The target is thioredoxin from Clostridium.

Target sequence: MIHLEEKDFDNEVRNYDGVVLIDFWATWCAPCKMIAPIVEALSKEITEVKFAKVDVDKNPAIANEFKIASIPTLKIFKAGEVVDTLVGFRPKEEIEALIRKHL

Starting nanobody (VHH), numbered sequentially along the chain: QVQLVESGGGLVQAGGSLRLSCTASGYTFSIEPMAWYRQAPGKERELVAAITRGMDTKYADSVKGRFTISRDNTKNTVSLQMDSLKPEDTAVYYCNAAVLDDPYFAMILFWGQGTQVTVSS

All structures and binding changes here are computed from modelled interfaces, and none is measured.

## Candidate 1: P33->K

P33 sits in the binder's CDR1, and its contacts are unknown because the starting design has no reliable modelled placement on the target. Introducing P33->K greatly increases predicted affinity, and this candidate becomes the parent sequence, the running best on which further swaps are made.

K33 lies against target W28 and forms a salt bridge with target D57. Lysine offers both a hydrocarbon stem for the indole ring and a positive tip for the carboxylate, a combination that probably anchors the binder.

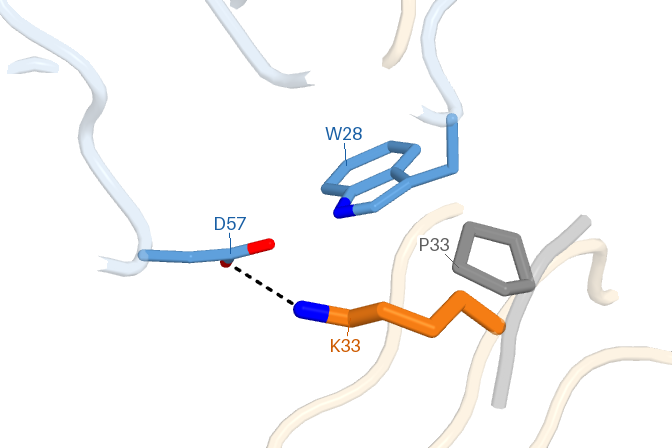
P33->K beside target W28 and D57, with the old side chain gray, the new one orange and target residues blue. Dashes in these pictures mark polar contacts in a single prediction; the text follows the consensus of the predictions, so the two can differ.

## Candidate 2: F105->S and I108->L

Both swaps are in CDR3. F105 rests on target G88 and shares a backbone hydrogen bond with target F89, while I108 grazes target A69 and S70. In silico, the pair should leave affinity about the same, so the parent sequence stays.

S105 loses the G88 packing but keeps the hydrogen bond, and L108 remains marginal. Preserving the main-chain link may be enough at this stage.

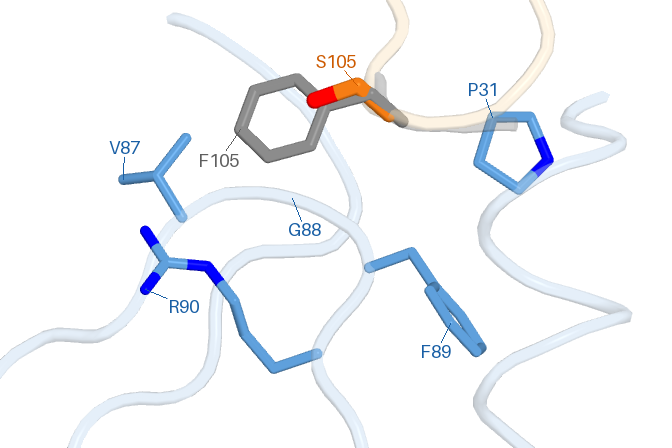
F105->S with target P31, V87, G88, F89 and R90.

## Candidate 3: T52->L

T52, in CDR2, has no consistent contact with the target. The T52->L variant has higher predicted affinity than the parent sequence and replaces it.

L52 reaches target W28. The longer, nonpolar side chain likely helps by covering more of the tryptophan that binder K33 already touches.

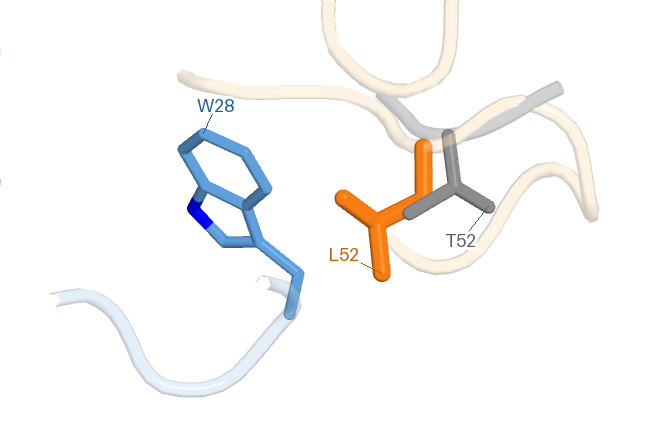
T52->L next to target W28.

## Candidate 4: L109->V

L109, in CDR3, packs against A69 in a target loop and also pairs with it through a backbone hydrogen bond. Introducing L109->V decreases predicted affinity, and leucine stays.

V109 keeps both interactions, so the contacts alone do not explain the drop. Valine is shorter and branches closer to the backbone, and it may fill the space less well.

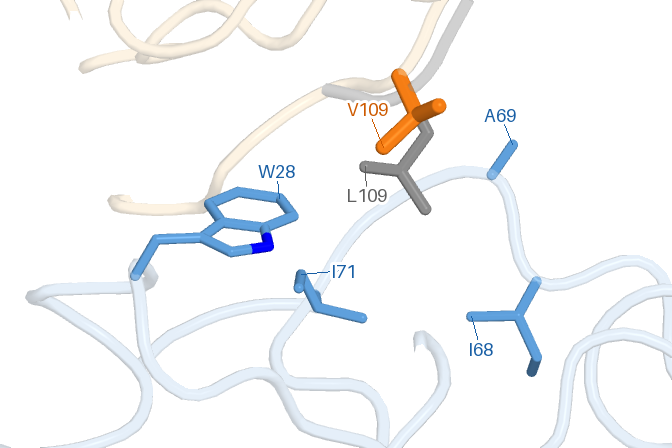
L109->V with target W28, I68, A69 and I71.

## Candidate 5: L100->M and A106->N

In CDR3, L100 brushes target P31, and A106 lightly touches target P31, S70, I71, P72 and G88. In silico, these swaps should make little difference to affinity, and neither is carried forward.

M100 has no lasting target contact. N106 hydrogen-bonds to target S70, as does the backbone of binder M107. The new bonds may only repay the cost of stripping water from polar groups, or the two swaps may offset each other.

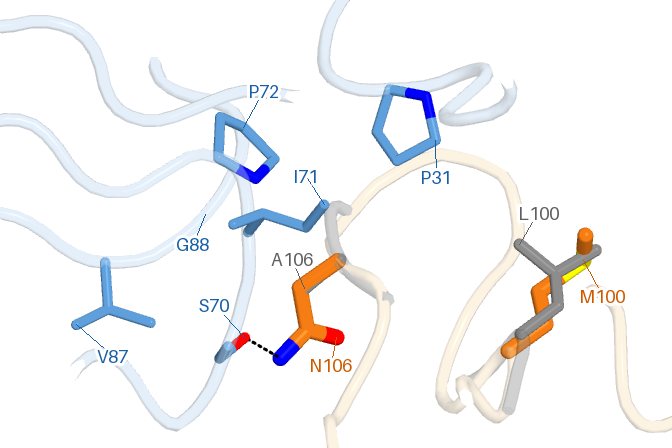
A106->N and L100->M with target P31, S70, I71, P72, V87 and G88.

## Candidate 6: L109->A

This swap puts a methyl group in place of the CDR3 leucine that packs and hydrogen-bonds with target A69. Predicted affinity for the L109->A variant is far below that of the parent sequence, which is retained.

The backbone bond survives, but the packing on A69 goes. Binder I108 settles onto target S70, while framework Y37 loses target P60. Leucine's bulk seems to support the surrounding interface, consistent with the smaller penalty for valine.

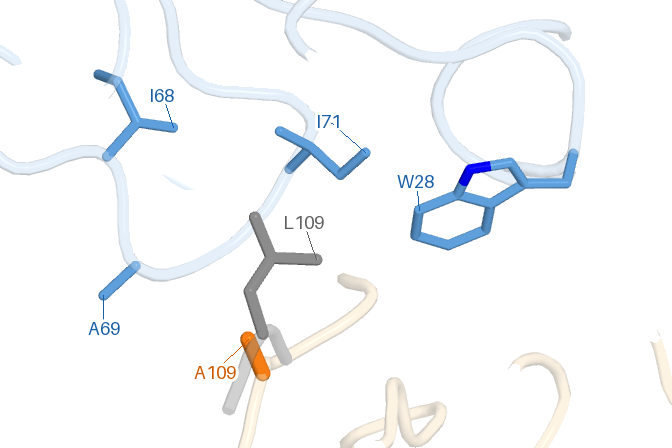
L109->A with target W28, I68, A69 and I71.

## Candidate 7: L109->T

Here a small, polar side chain replaces the same leucine against target A69. Introducing L109->T sharply decreases predicted affinity, and the swap is dropped.

T109 keeps the main-chain bond and adds a side-chain hydrogen bond to the A69 backbone. However, it no longer packs there, and binder Y37 again loses target P60. Threonine is about the size of valine yet fares worse, suggesting that nonpolar surface is worth more here than the extra bond.

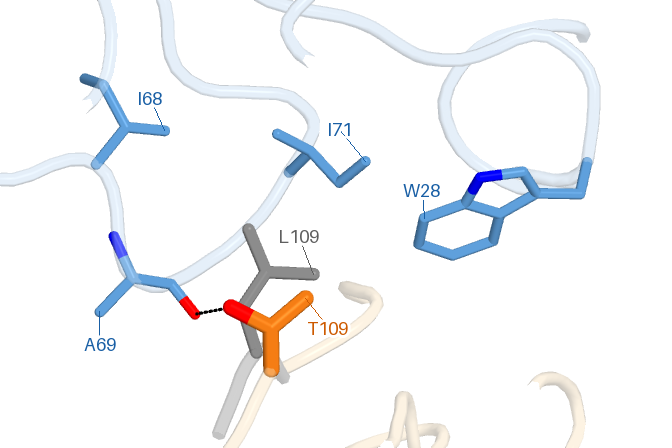
L109->T with target W28, I68, A69 and I71.

## Candidate 8: L52->H

L52, in CDR2, lies against target W28. In silico, L52->H should lower affinity substantially, so the parent sequence keeps its leucine.

H52 makes only glancing contact with the tryptophan. A flat, polar imidazole probably covers this surface poorly, leaving it much as the original threonine did.

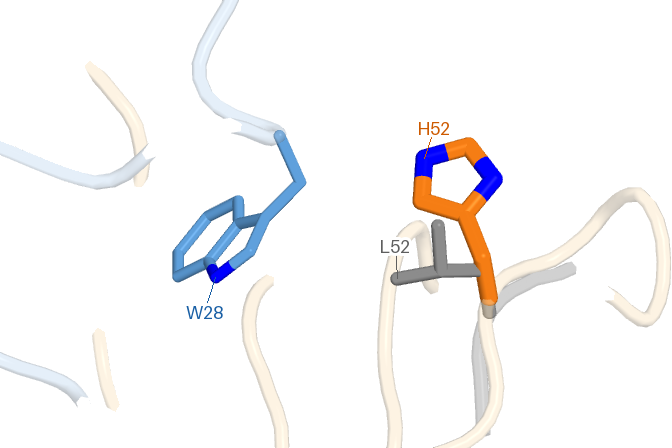
L52->H next to target W28.

## Candidate 9: Y104->I

Y104, in CDR3, only skims target F89. The Y104->I variant is predicted to bind more tightly than the parent sequence and takes its place.

I104 forms a backbone hydrogen bond with F89. Because the side chain does not make this bond, its effect is probably indirect: beta-branched isoleucine favors an extended backbone and may help CDR3 line up with the target loop.

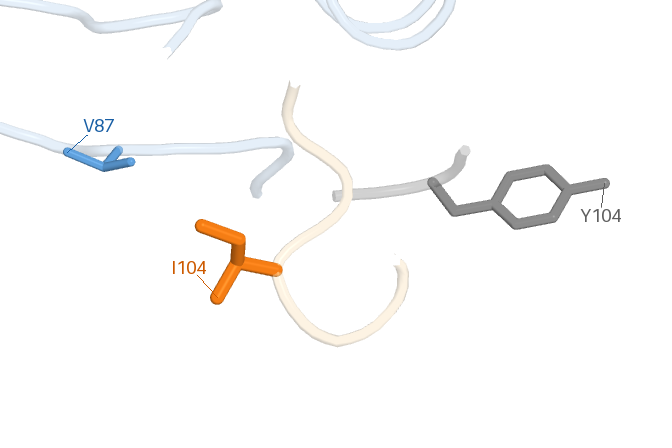
Y104->I near target V87, with the old binder overlaid on the new pose.

## Candidate 10: L52->F

This swap places an aromatic ring at the CDR2 position where leucine meets target W28. Introducing L52->F decreases predicted affinity, and L52 remains.

F52 still packs against W28, so no lost contact accounts for the result. With threonine and histidine also behind leucine, the site appears to want a nonpolar side chain of a particular shape, which a rigid ring may not match.

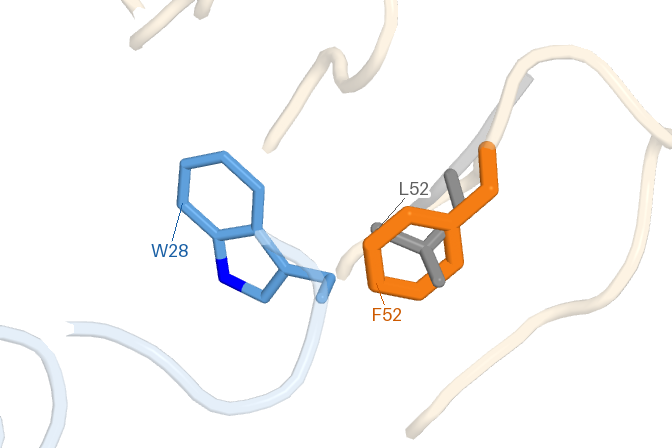
L52->F next to target W28.

## Candidate 11: F105->L

In the current parent sequence, CDR3 residue F105 contacts target P31, M34 and F89 and has a backbone hydrogen bond to F89. In silico, F105->L should not appreciably alter affinity, and F105 is kept.

L105 loses M34 but retains the other contacts and the bond. As the earlier serine candidate also suggests, the aromatic ring seems dispensable.

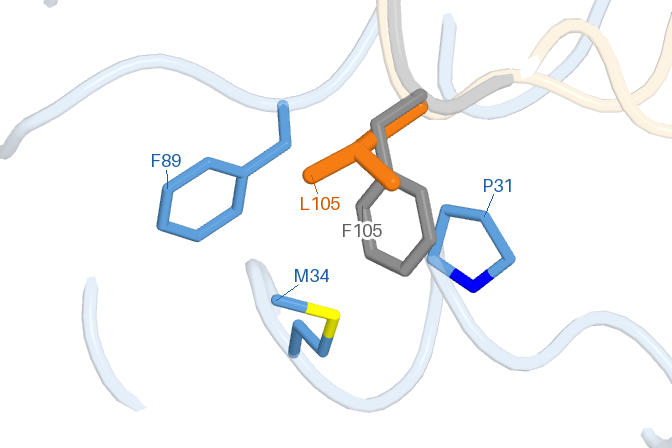
F105->L with target P31, M34 and F89.

## Candidate 12: F105->L and M107->L

F105 spans target P31, M34 and F89. Its CDR3 neighbor M107 packs against target W28, C29, P31 and I71, with a backbone hydrogen bond to I71. The double variant has lower predicted affinity than the parent sequence and is set aside.

Both backbone bonds persist, but L105 packs only against F89, and L107 only against W28 and C29. Binder L100 also loses P31. Since F105->L alone is about neutral, the drop points to M107->L, at least in this combination. The likely cost is leaving target P31 uncovered.

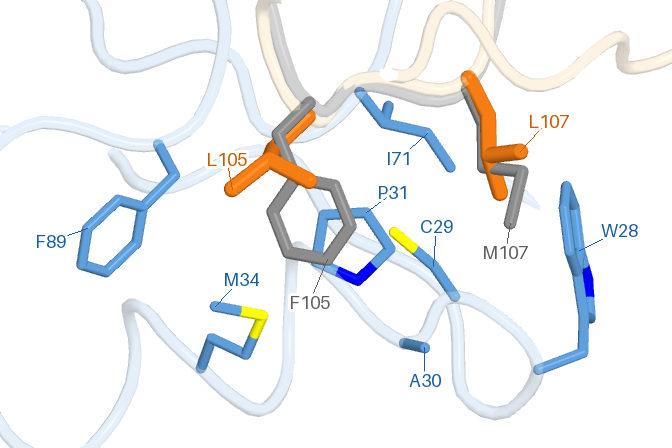
M107->L and F105->L with target W28, C29, A30, P31, M34, I71 and F89.

## Candidate 13: A98->H and F105->A

In CDR3, A98 sits against target W28, and F105 covers target P31, M34 and F89. Introducing A98->H with F105->A greatly decreases predicted affinity, so the parent sequence stands.

H98 trades W28 packing for a hydrogen bond to target D57. A105 keeps only its packing and backbone bond with F89, and binder I104 loses its bond to that residue. Binder Y37 and E44 leave target P60 and A61, while binder Y37, R45 and A50 gain packing with target D57, P60 and W28, respectively. This suggests that the whole binder shifts, though neither swap can be singled out as the cause.

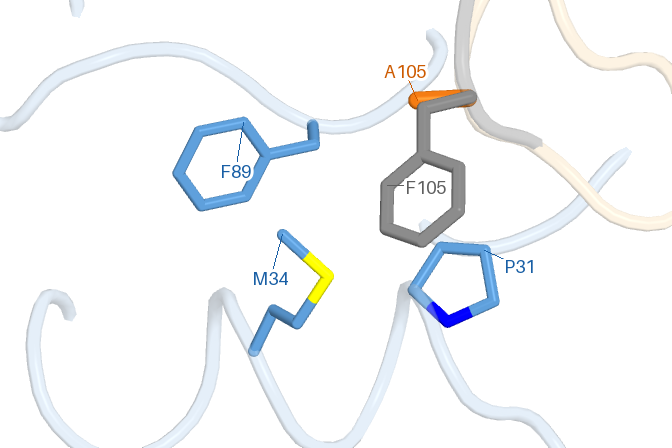
F105->A with target P31, M34 and F89.

## Candidate 14: A98->M and L100->Y

These CDR3 swaps enlarge A98, which touches target W28, and L100, which now rests on target P31. In silico, they should lower affinity by a wide margin, and neither is kept.

Y100 still meets P31, but M98 has no stable contact with the target. Both candidates that enlarge position 98 lose its W28 packing, hinting that space there is tight. Each carries a second swap, so this remains uncertain.

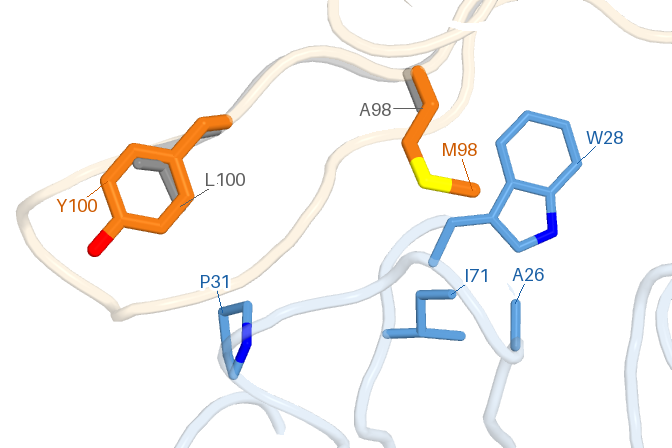
A98->M and L100->Y with target A26, W28, P31 and I71.

## Candidate 15: L100->F and M107->F

In CDR3, L100 lies on target P31, while M107 contacts target W28, C29, P31 and I71. The variant with both phenylalanines has higher predicted affinity and becomes the parent sequence.

F100 only grazes P31. F107 packs against W28, C29 and P31 and keeps the backbone hydrogen bond to I71, though not the packing with it. Binder E32, in CDR1, gains contact with W28. A broad ring may suit this nonpolar patch, but the gain belongs to the pair, as neither swap is tested alone.

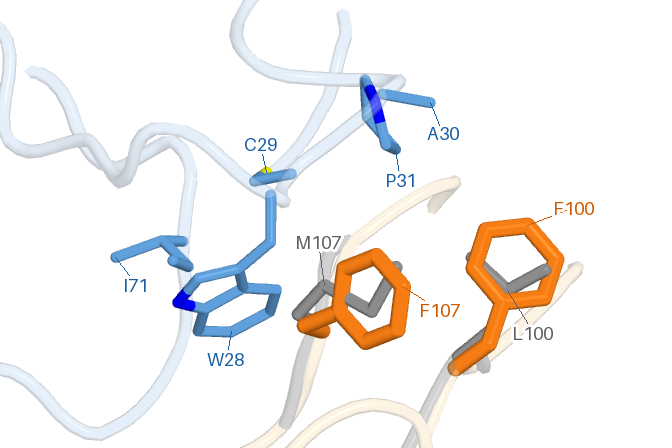
M107->F and L100->F with target W28, C29, A30, P31 and I71.

## Candidate 16: A106->G

A106, in CDR3, makes light contact with target P31, I71, P72 and G88. Introducing A106->G strongly decreases predicted affinity, and alanine stays.

G106 still brushes P31, I71 and P72, but binder F105 loses its packing with target P31 and M34 and its backbone bond to F89. Glycine probably makes the loop too flexible to hold its neighbor in place. The earlier tolerance of asparagine fits a need for backbone restraint more than for alanine itself.

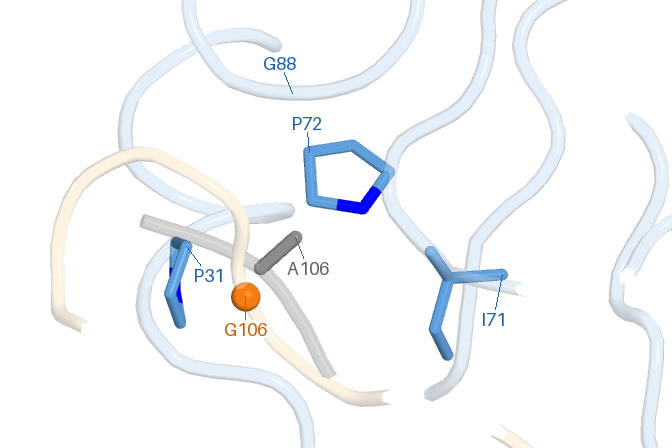
A106->G with target P31, I71, P72 and G88.

## What the predictions favor

The best design overall is candidate 15, carrying P33->K, T52->L, L100->F, Y104->I and M107->F. It has a confidently modelled interface and far higher predicted affinity than the start.

Final sequence: QVQLVESGGGLVQAGGSLRLSCTASGYTFSIEKMAWYRQAPGKERELVAAILRGMDTKYADSVKGRFTISRDNTKNTVSLQMDSLKPEDTAVYYCNAAVFDDPIFAFILFWGQGTQVTVSS

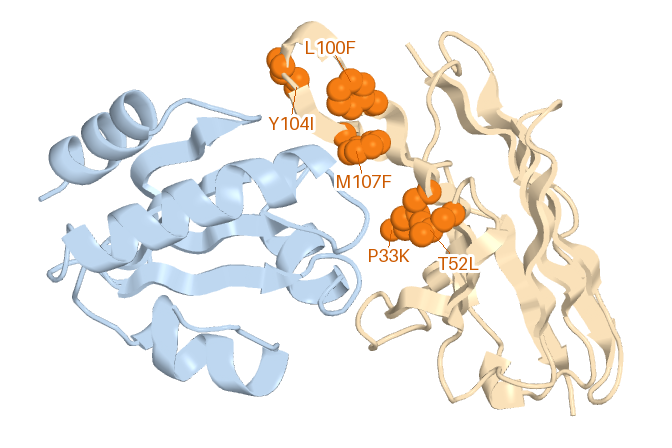
The final complex, with the target pale blue, the binder pale orange and side chains that differ from the start as orange spheres.

The predictions favor surrounding target W28, here with binder E32, K33, L52, A98 and F107. Position 33 benefits from a long, positive side chain that also reaches target D57. Position 52 does best with leucine, and position 98 is probably best kept small. At 107, phenylalanine, tested together with F100, or methionine covers target W28, C29 and P31.

They also favor a CDR3 whose backbone pairs with the target's loops: binder 104 and 105 with F89, 107 with I71, and 109 with A69. Isoleucine suits 104, position 105 accepts phenylalanine or leucine, and 109 needs leucine's nonpolar bulk. In the framework, Y37 hydrogen-bonds to target D57 and packs against P60, and E44 meets target A61, though neither binder residue is varied.

The changes to avoid are polar or aromatic residues at 52, smaller or polar residues at 109, glycine at 106, and leucine at both 105 and 107. Added side-chain hydrogen bonds bring no predicted gain in the candidates that give up nonpolar contact to make them.